The binder covers a patch of the lysine N-acyltransferase MbtK, from an Actinomycetes bacterium, where a helix bearing hydrophobic and acidic side chains meets neighbouring loops and further glutamates. The binder is a 125-residue nanobody that reaches this surface with its three variable loops, CDR1, CDR2 and CDR3. All structures and binding outcomes here are computational predictions, with no experimental measurement behind them.

Target sequence: MTDLRMETFDPVRDVEELHAWVVADRARFWMMQDHTVDEVREIYTWLHEQPTHHVWWVVEGEQRVALLQDYLPEADEVGEHYPVRPGDLGVHLMLAEGGARRPGFTAEVAAFGLEWCFAQPEVQRLVVEPDARNDKALARATRMGFTLGDVVQLSTKPAQLGFLTRETYEAWRSLAKNASA

Starting nanobody: QVQLVETGGGLVQTGGSLRLSCKASGRTSMIYTMGWFRQAPGKERDFVAKIKMLSGSTTYADSVKGRFTISRDNASNMVYLLMNNLKPEDTAVYYCAASSNFLKDLIEPEDYRYWGQGTQVTVSS

Co-folded model of the target and the binder:
């Protein structure tokens, strides 16, 4: 039983909290540690205006526990580095700084993110592109069922492509439900 | 994909002016920043100016500050470089560049994914 929900990020209301997240050492792969509040506000205002990009808070109770960004890969640099398919949705996830609220919480948040993405009927495959040097993100993607593709060189990072089809997700989810029943 | 095409280069006397234009086409909605670089013979590609497409915020290299003005027209996907009081040391091939990333400085050629073919500017004494 999960108490997780999505809340739309608002760059006017929420930027100071987001800035505190992105300057933390654990967020170094988000590549905004040296940005000012005003610079983060401008970036996220720009993202808010793009119909191809969306920013969400993952919330438990009244506490924000993660930031999820989704985007159309054909409208992003990554889409120039692999054969984009109809129904591809790109995803970035940044977890809140601090200790886990309970054992397995990080996995619970990630699983909620996957479920939320695939609840959108047009989504057929999730695409992730963590920095190839980010061992923790790579391990998490693999544990969540992503198949790793090529490493591609983006303007900001060497990115490890990862893919999770709706078919694979639904098969894994069905097995997990049966095992716990 | 984004394509960039520069126009407006040419020969001009010292103290003269030129206006360069850069037209962006393709998936232009993904462009966060556009800028100009220049390359003199035997030298590396150097930063000249950049503009954030949403805010219009500008940054200039010290060597051109006060003489050059970068501007944009989002409706036509155009970026301009007005170059006043030109000097022989401004002679170079000028390149339009565009980026979709959010790097803080964006003053190195490696920070930009998309490039035009360049336009020659020659300032005679």
């Amino acid at each position: 039983m999960t108490d997780l929900r999505m809340e739309t990020f608002d760059p006017v209301r929420d930027v100071e909290e987001l800035h505190a997240w992105v300057v933390a050492d654990r967020a170094r792969f988000w590549m905004m540690q040296d940005h000012t509040v005003d610079e983060v506000r401008e970036i996220y205002t720009w993202l808010h205006e793009q119909p191809t990009h969306h920013v969400w808070w993952v919330v438990e109770g009244e506490q924000r526990v993660a930031l999820l960004q989704d985007y159309l890969p054909e409208a992003d640099e990554v889409g120039e580095h692999y054969p984009v398919r109809p129904g591809d949705l790109g995803v970035h996830l940044m977890l809140a700084e601090g200790g886990a609220r309970r054992p397995g919480f990080t996995a619970e948040v990630a699983a909620f993110g996957l479920e939320w993405c695939f609840a959108q009927p047009e989504v057929q495959r999730l695409v992730v592109e963590p920095d190839a040097r980010n061992d923790k993100a790579l391990a998490r993607a693999t544990r969540m069922g992503f198949t790793l593709g090529d490493v591609v060189q983006l303007s900001t990072k060497p990115a490890q492509l990862g893919f999770l089809t709706r078919e694979t997700y639904e098969a894994w989810r069905s097995l997990a439900k049966n095992a716990s029943a | 994909q984004v394509q960039l095409v520069e126009t407006g280069g040419g020969l001009v006397q010292t103290g003269g002016s030129l206006r360069l234009s850069c037209k962006a086409s393709g998936r232009t909605s993904m462009i966060y920043t556009m800028g100009w670089f220049r390359q003199a013979p035997g030298k590396e590609r150097d930063f000249v100016a950049k503009i954030k497409m949403l805010s219009g915020s500008t940054t200039y290299a010290d060597s051109v500050k006060g003489r050059f003005t970068i501007s944009r027209d989002n409706a036509s996907n155009m970026v301009y470089l007005l170059m006043n009081n030109l000097k022989p040391e401004d002679t170079a091939v000028y390149y339009c560049a565009a980026s979709s990333n959010f790097l803080k400085d964006l003053i190195e050629p490696e920070d930009y994914r998309y490039w035009g073919q360049g336009t020659q500017v020659t300032v005679s004494s």

Numbering is sequential along each chain, not by an antibody scheme. Every substitution is in the binder, and each variant is compared with the baseline, the best design up to that point.

## Variant 1

What does Asn101Thr+Leu103Ala, in CDR3, do to the starting design?

Prediction: The variant is far inferior by the score, and the baseline stays. Binder Asn101 hydrogen-bonds to target Ser155, and both it and Leu103 rest against target Thr156. The shorter replacements only graze the target. Lost reach probably outweighs the new packing elsewhere, against target Glu39 and Glu49.

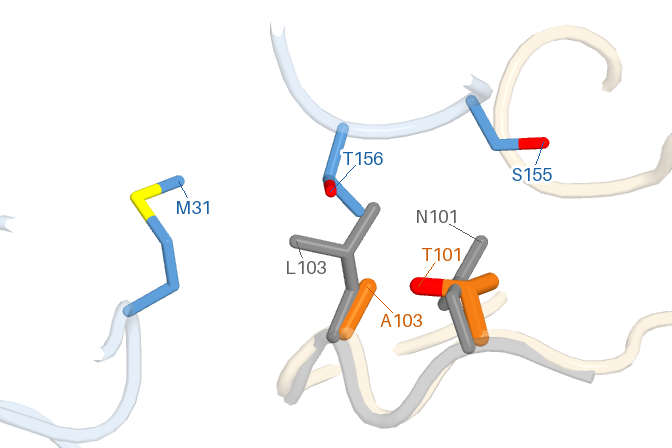
Asn101Thr+Leu103Ala is shown near target Met31, Ser155 and Thr156, with old side chains gray, new ones orange and target residues blue. The close-ups each come from a single predicted structure, whose polar contacts are dashed; some don't hold up in repeat predictions, and the text doesn't count them.

## Variant 2

How does Asp111Glu, in CDR3, fare?

Prediction: It is superior by the score and becomes the baseline. Glutamate keeps the charge and adds one carbon, yet either residue merely brushes target Ser155. Binder Lys104 gains packing against target Glu39, its salt-bridge partner, so the benefit may be indirect.

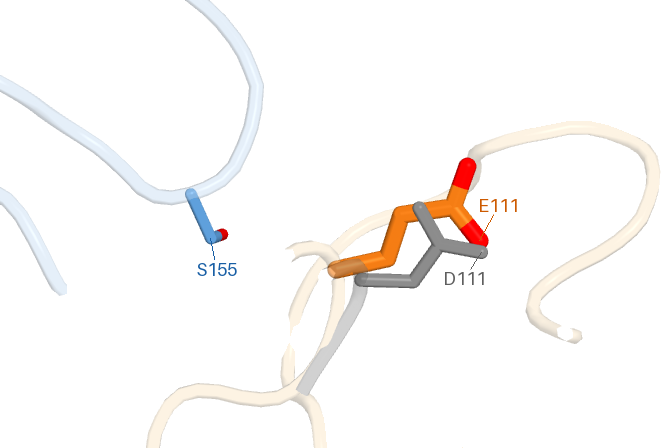
Asp111Glu is shown beside target Ser155.

## Variant 3

What follows from Tyr32Arg+Phe102Leu, in CDR1 and CDR3?

Prediction: By the score, this variant is far inferior, and it is discarded. It has no reliable binding pose. In the baseline, both binder rings lie against target Ile43 and Trp46, with Phe102 also reaching target Met32 and Leu47. A charged arginine and a smaller leucine plausibly cover this hydrophobic patch poorly.

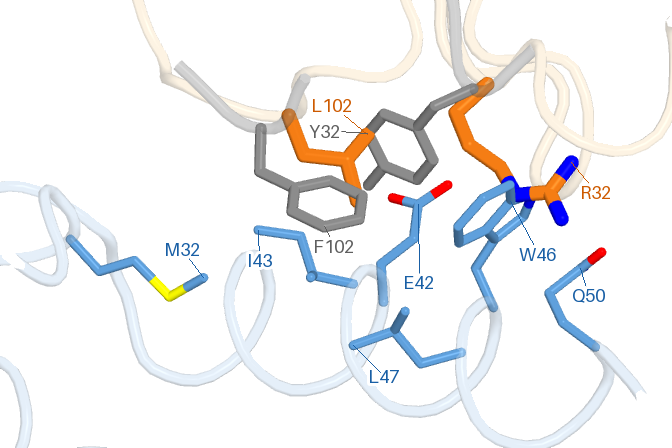
Phe102Leu+Tyr32Arg is laid onto the baseline pose, near target Met32, Ile43, Trp46 and Leu47.

## Variant 4

Where does Tyr32Phe+Leu103Ile+Glu111Asp, in CDR1 and CDR3, lead?

Prediction: The result is far inferior by the score and is not kept. Its position on the target is uncertain. Binder residue 32 loses its hydroxyl beside target Glu42, residue 103 changes branching where it met target Thr156, and residue 111 gives up the earlier gain. Each change is chemically modest, and their effects cannot be separated.

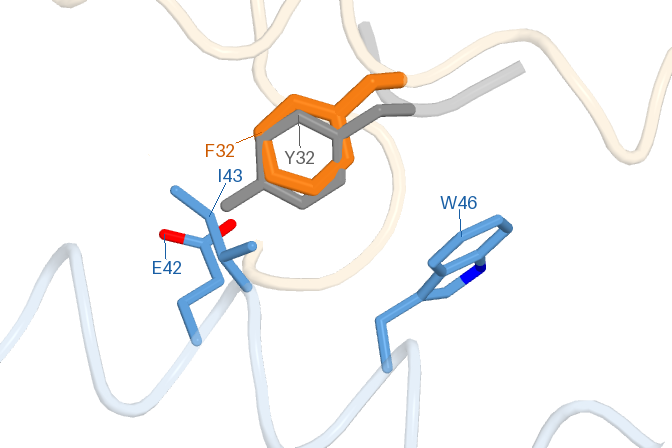
Tyr32Phe is shown with target Glu42, Ile43 and Trp46.

## Variant 5

What happens with Ser29Asn+Tyr32Phe+Lys104Pro, in CDR1 and CDR3?

Prediction: This combination is far inferior by the score, leaving the baseline unchanged. No dependable pose emerges. In the baseline, binder Lys104 forms a salt bridge with target Glu39 and a hydrogen bond to the backbone of target Asp34. Proline can supply neither and constrains the loop. The missing Tyr32 hydroxyl is another suspect, whereas binder Ser29 has little contact to lose.

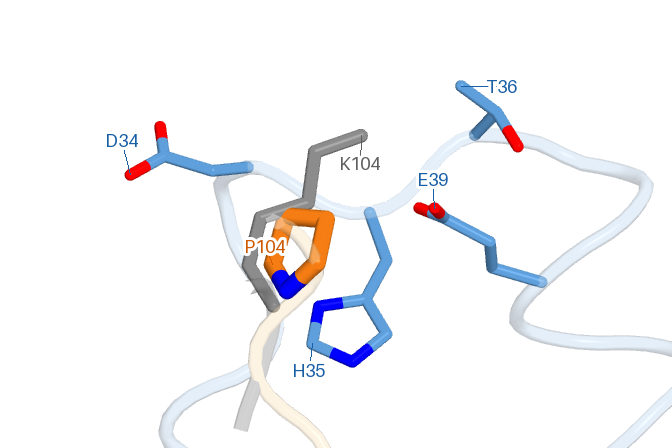
Lys104Pro is shown with target Asp34, His35, Thr36 and Glu39.

## Variant 6

How does Lys52Ile+Leu54Tyr+Arg113Ile, in CDR2 and CDR3, compare?

Prediction: Superior by the score, it becomes the baseline with all three substitutions. Binder Tyr54 keeps leucine's packing on target Thr45 and Trp46, and adds packing and a hydrogen bond with target Glu49. A ring tipped with a hydroxyl suits such a mixed surface. Binder Ile52 and Ile113 lie against target Glu42 and Glu77, while the former salt bridges to Glu42 and Glu80 disappear.

Elsewhere, binder Met30 moves from target Asp76 toward Trp46, Gln50 and His53, and binder Ser55 and Lys104 each lose a hydrogen bond involving backbone. Added packing seems to compensate, though no single substitution can take the credit.

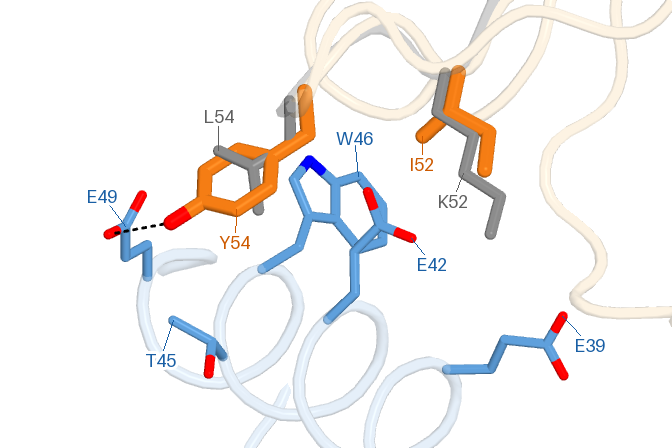
Leu54Tyr+Lys52Ile is shown with target Glu42, Thr45, Trp46 and Glu49.

## Variant 7

What is the effect of Ser29Gln+Tyr32Trp+Ile113His, in CDR1 and CDR3?

Prediction: It is inferior by the score, by a wide margin, and is dropped. Binder Trp32 still covers target Ile43 and Trp46 but lacks the hydrogen bond that Tyr32 now makes to target Glu42. Binder Ile52 also loses its packing on Glu42. Binder Gln29 remains peripheral and His113 still meets target Glu77, which points to disruption around Glu42 as the likely cost.

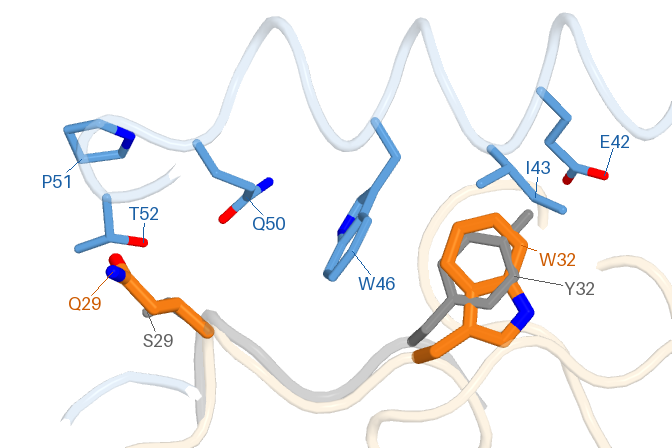
Tyr32Trp+Ser29Gln is shown near target Glu42, Ile43, Trp46 and Gln50.

## Variant 8

What comes of Ser29Asn+Glu110Leu, in CDR1 and CDR3?

Prediction: The pair is superior by the score, and both substitutions enter the baseline. Before and after, binder residue 29 only skims target Trp46 and Gln50, and residue 110 only skims target Ser155. The contacts do not explain the gain. Removing a negative charge might help against an acidic target.

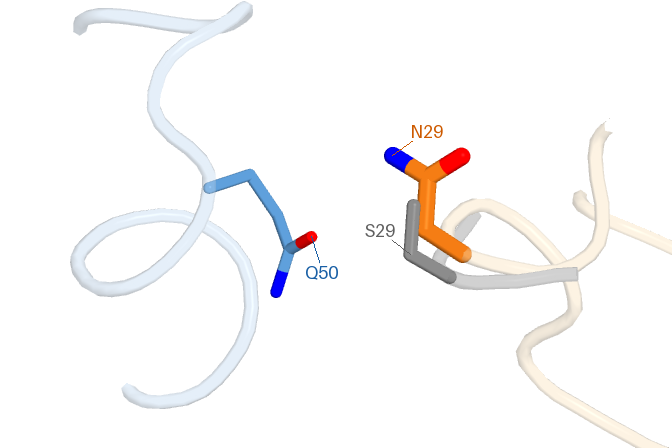
Ser29Asn is shown beside target Gln50.

## Variant 9

How does the design respond to Met30Gln+Ser100Asn, in CDR1 and CDR3?

Prediction: The variant is far inferior by the score, so the baseline holds. It cannot be placed confidently on the target. Binder Met30 normally nestles against target Trp46, His53 and Ala75, where a polar amide probably fits less well than methionine's nonpolar tip. Binder Ser100 hardly meets target Glu77, but enlarging it could also disturb the loop.

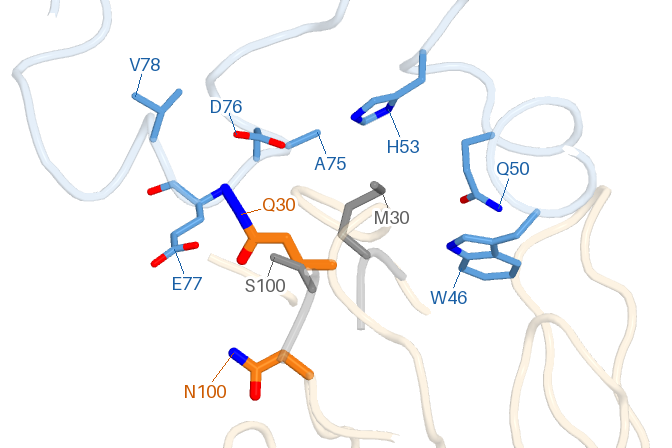
Met30Gln+Ser100Asn is shown near target Trp46, His53, Ala75 and Glu77.

## Variant 10

What does Asn29Arg+Tyr32Phe+Tyr114His, in CDR1 and CDR3, bring?

Prediction: By the score it is far inferior, and it is set aside. The pose is again uncertain. Two binder tyrosines that hydrogen-bond to target glutamates are replaced: Tyr32 at Glu42 and Tyr114 at Glu80. Phenylalanine cannot make that bond, and histidine may be too short. The long Arg29 at the edge could contribute too.

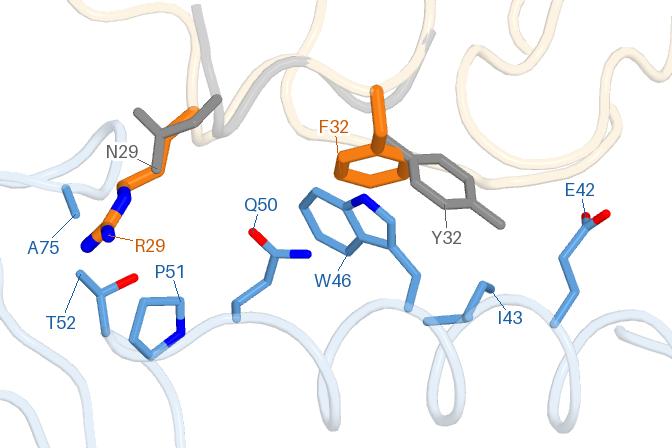
Asn29Arg+Tyr32Phe is laid onto the baseline pose, near target Glu42, Ile43, Trp46 and Gln50.

## Variant 11

How does Tyr32Leu+Ile113Val, in CDR1 and CDR3, turn out?

Prediction: Far inferior by the score, this pair is not carried forward. No convincing pose is found. Leucine at binder position 32 offers neither a ring for target Ile43 and Trp46 nor a hydroxyl for target Glu42. That seems a greater loss than trimming one carbon from binder Ile113 beside target Glu77.

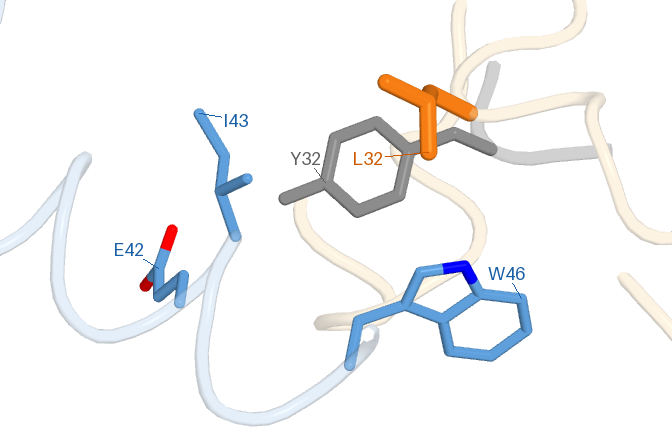
Tyr32Leu is shown with target Glu42, Ile43 and Trp46.

## Variant 12

What results from Ser100Thr+Phe102Leu+Tyr114Gln, all in CDR3?

Prediction: The variant proves far inferior by the score, and the baseline remains. Binder Leu102 retains the backbone hydrogen bond to target His35 and the packing on Ile43 and Trp46, but no longer reaches target Met32 or Leu47. Binder Gln114 loses hold of target Glu80, Lys104 loses packing on target Glu39, and Thr100 stays marginal. Both aromatic replacements appear too small for their sites.

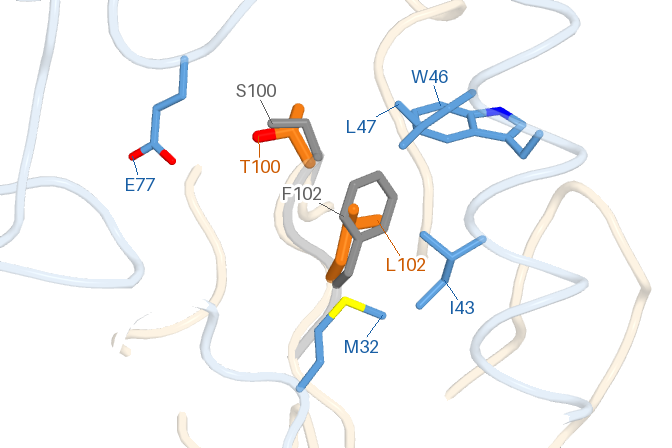
Phe102Leu+Ser100Thr is shown with target Met32, Ile43, Trp46, Leu47 and Glu77.

## Variant 13

Where does Ser55Gly+Leu110Ile+Tyr114Pro, in CDR2 and CDR3, stand?

Prediction: It is much inferior by the score and is discarded. Binder Gly55 lacks serine's hydrogen bond to target Glu42, and Ile52 slips off that glutamate too. Binder Pro114 makes no lasting contact where tyrosine held target Glu80, and Ile113 shifts from target Glu77 to Ser155. With binder residue 110 still peripheral, weaker contact with the glutamates is the likely explanation.

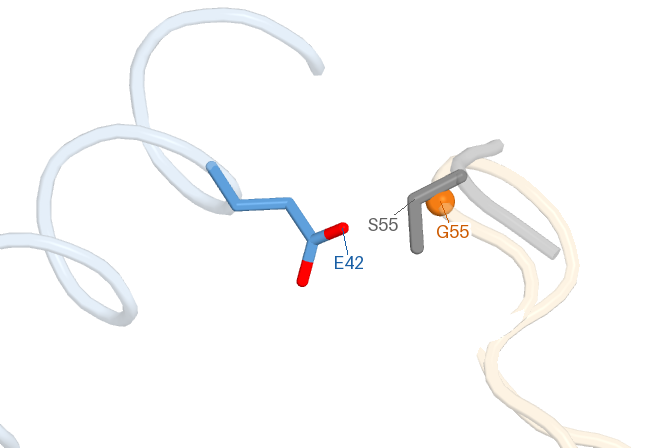
Ser55Gly is shown beside target Glu42.

## Variant 14

What happens under Arg27Ile+Met30Gln+Ile52Tyr, in CDR1 and CDR2?

Prediction: This set is far inferior by the score and is not adopted. Its placement is unreliable. Isoleucine cannot reproduce the side-chain hydrogen bonding available to binder Arg27, which bonds to the backbone of target Glu74. Binder Gln30 again makes a hydrophobic contact polar, and Tyr52 adds bulk where isoleucine met target Glu42. Any of these could contribute.

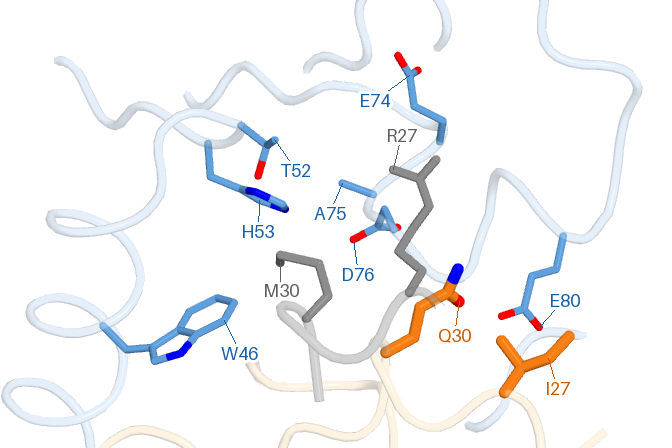
Met30Gln+Arg27Ile is shown near target Trp46, His53, Glu74 and Ala75.

## Variant 15

What does Asn29Ser+Tyr54Leu, in CDR1 and CDR2, do?

Prediction: The pair is far inferior by the score, and the baseline stands. No trustworthy pose remains. Leucine cannot make binder Tyr54's hydrogen bond to target Glu49, while Asn29 has only slight contact to lose. Both replacements are starting residues, so the design may have come to depend on Tyr54 after giving up salt bridges, though this pair does not isolate it.

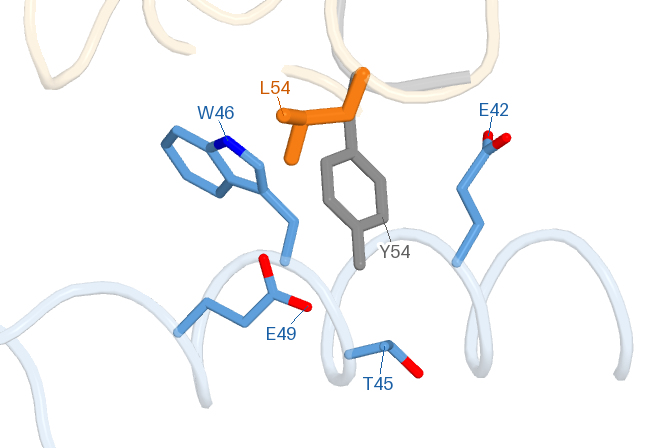
Tyr54Leu is laid onto the baseline pose, with target Glu42, Thr45, Trp46 and Glu49.

## What the predictions favor

The best design is variant 8, carrying Ser29Asn+Lys52Ile+Leu54Tyr+Glu110Leu+Asp111Glu+Arg113Ile. It is far superior to the start by the score, and its predicted interface is confident.

Final nanobody: QVQLVETGGGLVQTGGSLRLSCKASGRTNMIYTMGWFRQAPGKERDFVAKIIMYSGSTTYADSVKGRFTISRDNASNMVYLLMNNLKPEDTAVYYCAASSNFLKDLIEPLEYIYWGQGTQVTVSS

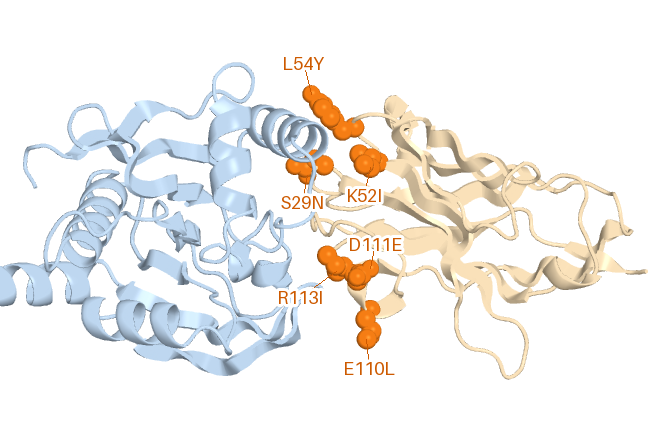
The final complex is shown with the target pale blue, the binder pale orange and side chains that differ from the start as orange spheres.

The predictions favor broad hydrophobic cover around target Ile43 and Trp46, with the ring of binder Phe102 extending to target Met32 and Leu47, and the nonpolar binder Met30 reaching target His53 and Ala75. They also favor tyrosines at binder positions 32, 54 and 114, which combine packing with hydrogen bonds to target Glu42, Glu49 and Glu80.

Around these, the favored binder keeps Arg27 at target Glu74, Ser55 at target Glu42, Lys104 at target Glu39, and Asn101 and Leu103 at the target's Ser155–Thr156 loop. Not every target glutamate needs a positive partner, since isoleucines serve at binder positions 52 and 113.

The predictions disfavor replacing Tyr32, even with another aromatic residue, shrinking the other contact rings, making position 30 polar, shortening positions 101 and 103, and putting proline at 104 or 114. Because these substitutions come in combinations, the overall pattern is firmer than the case for any single position.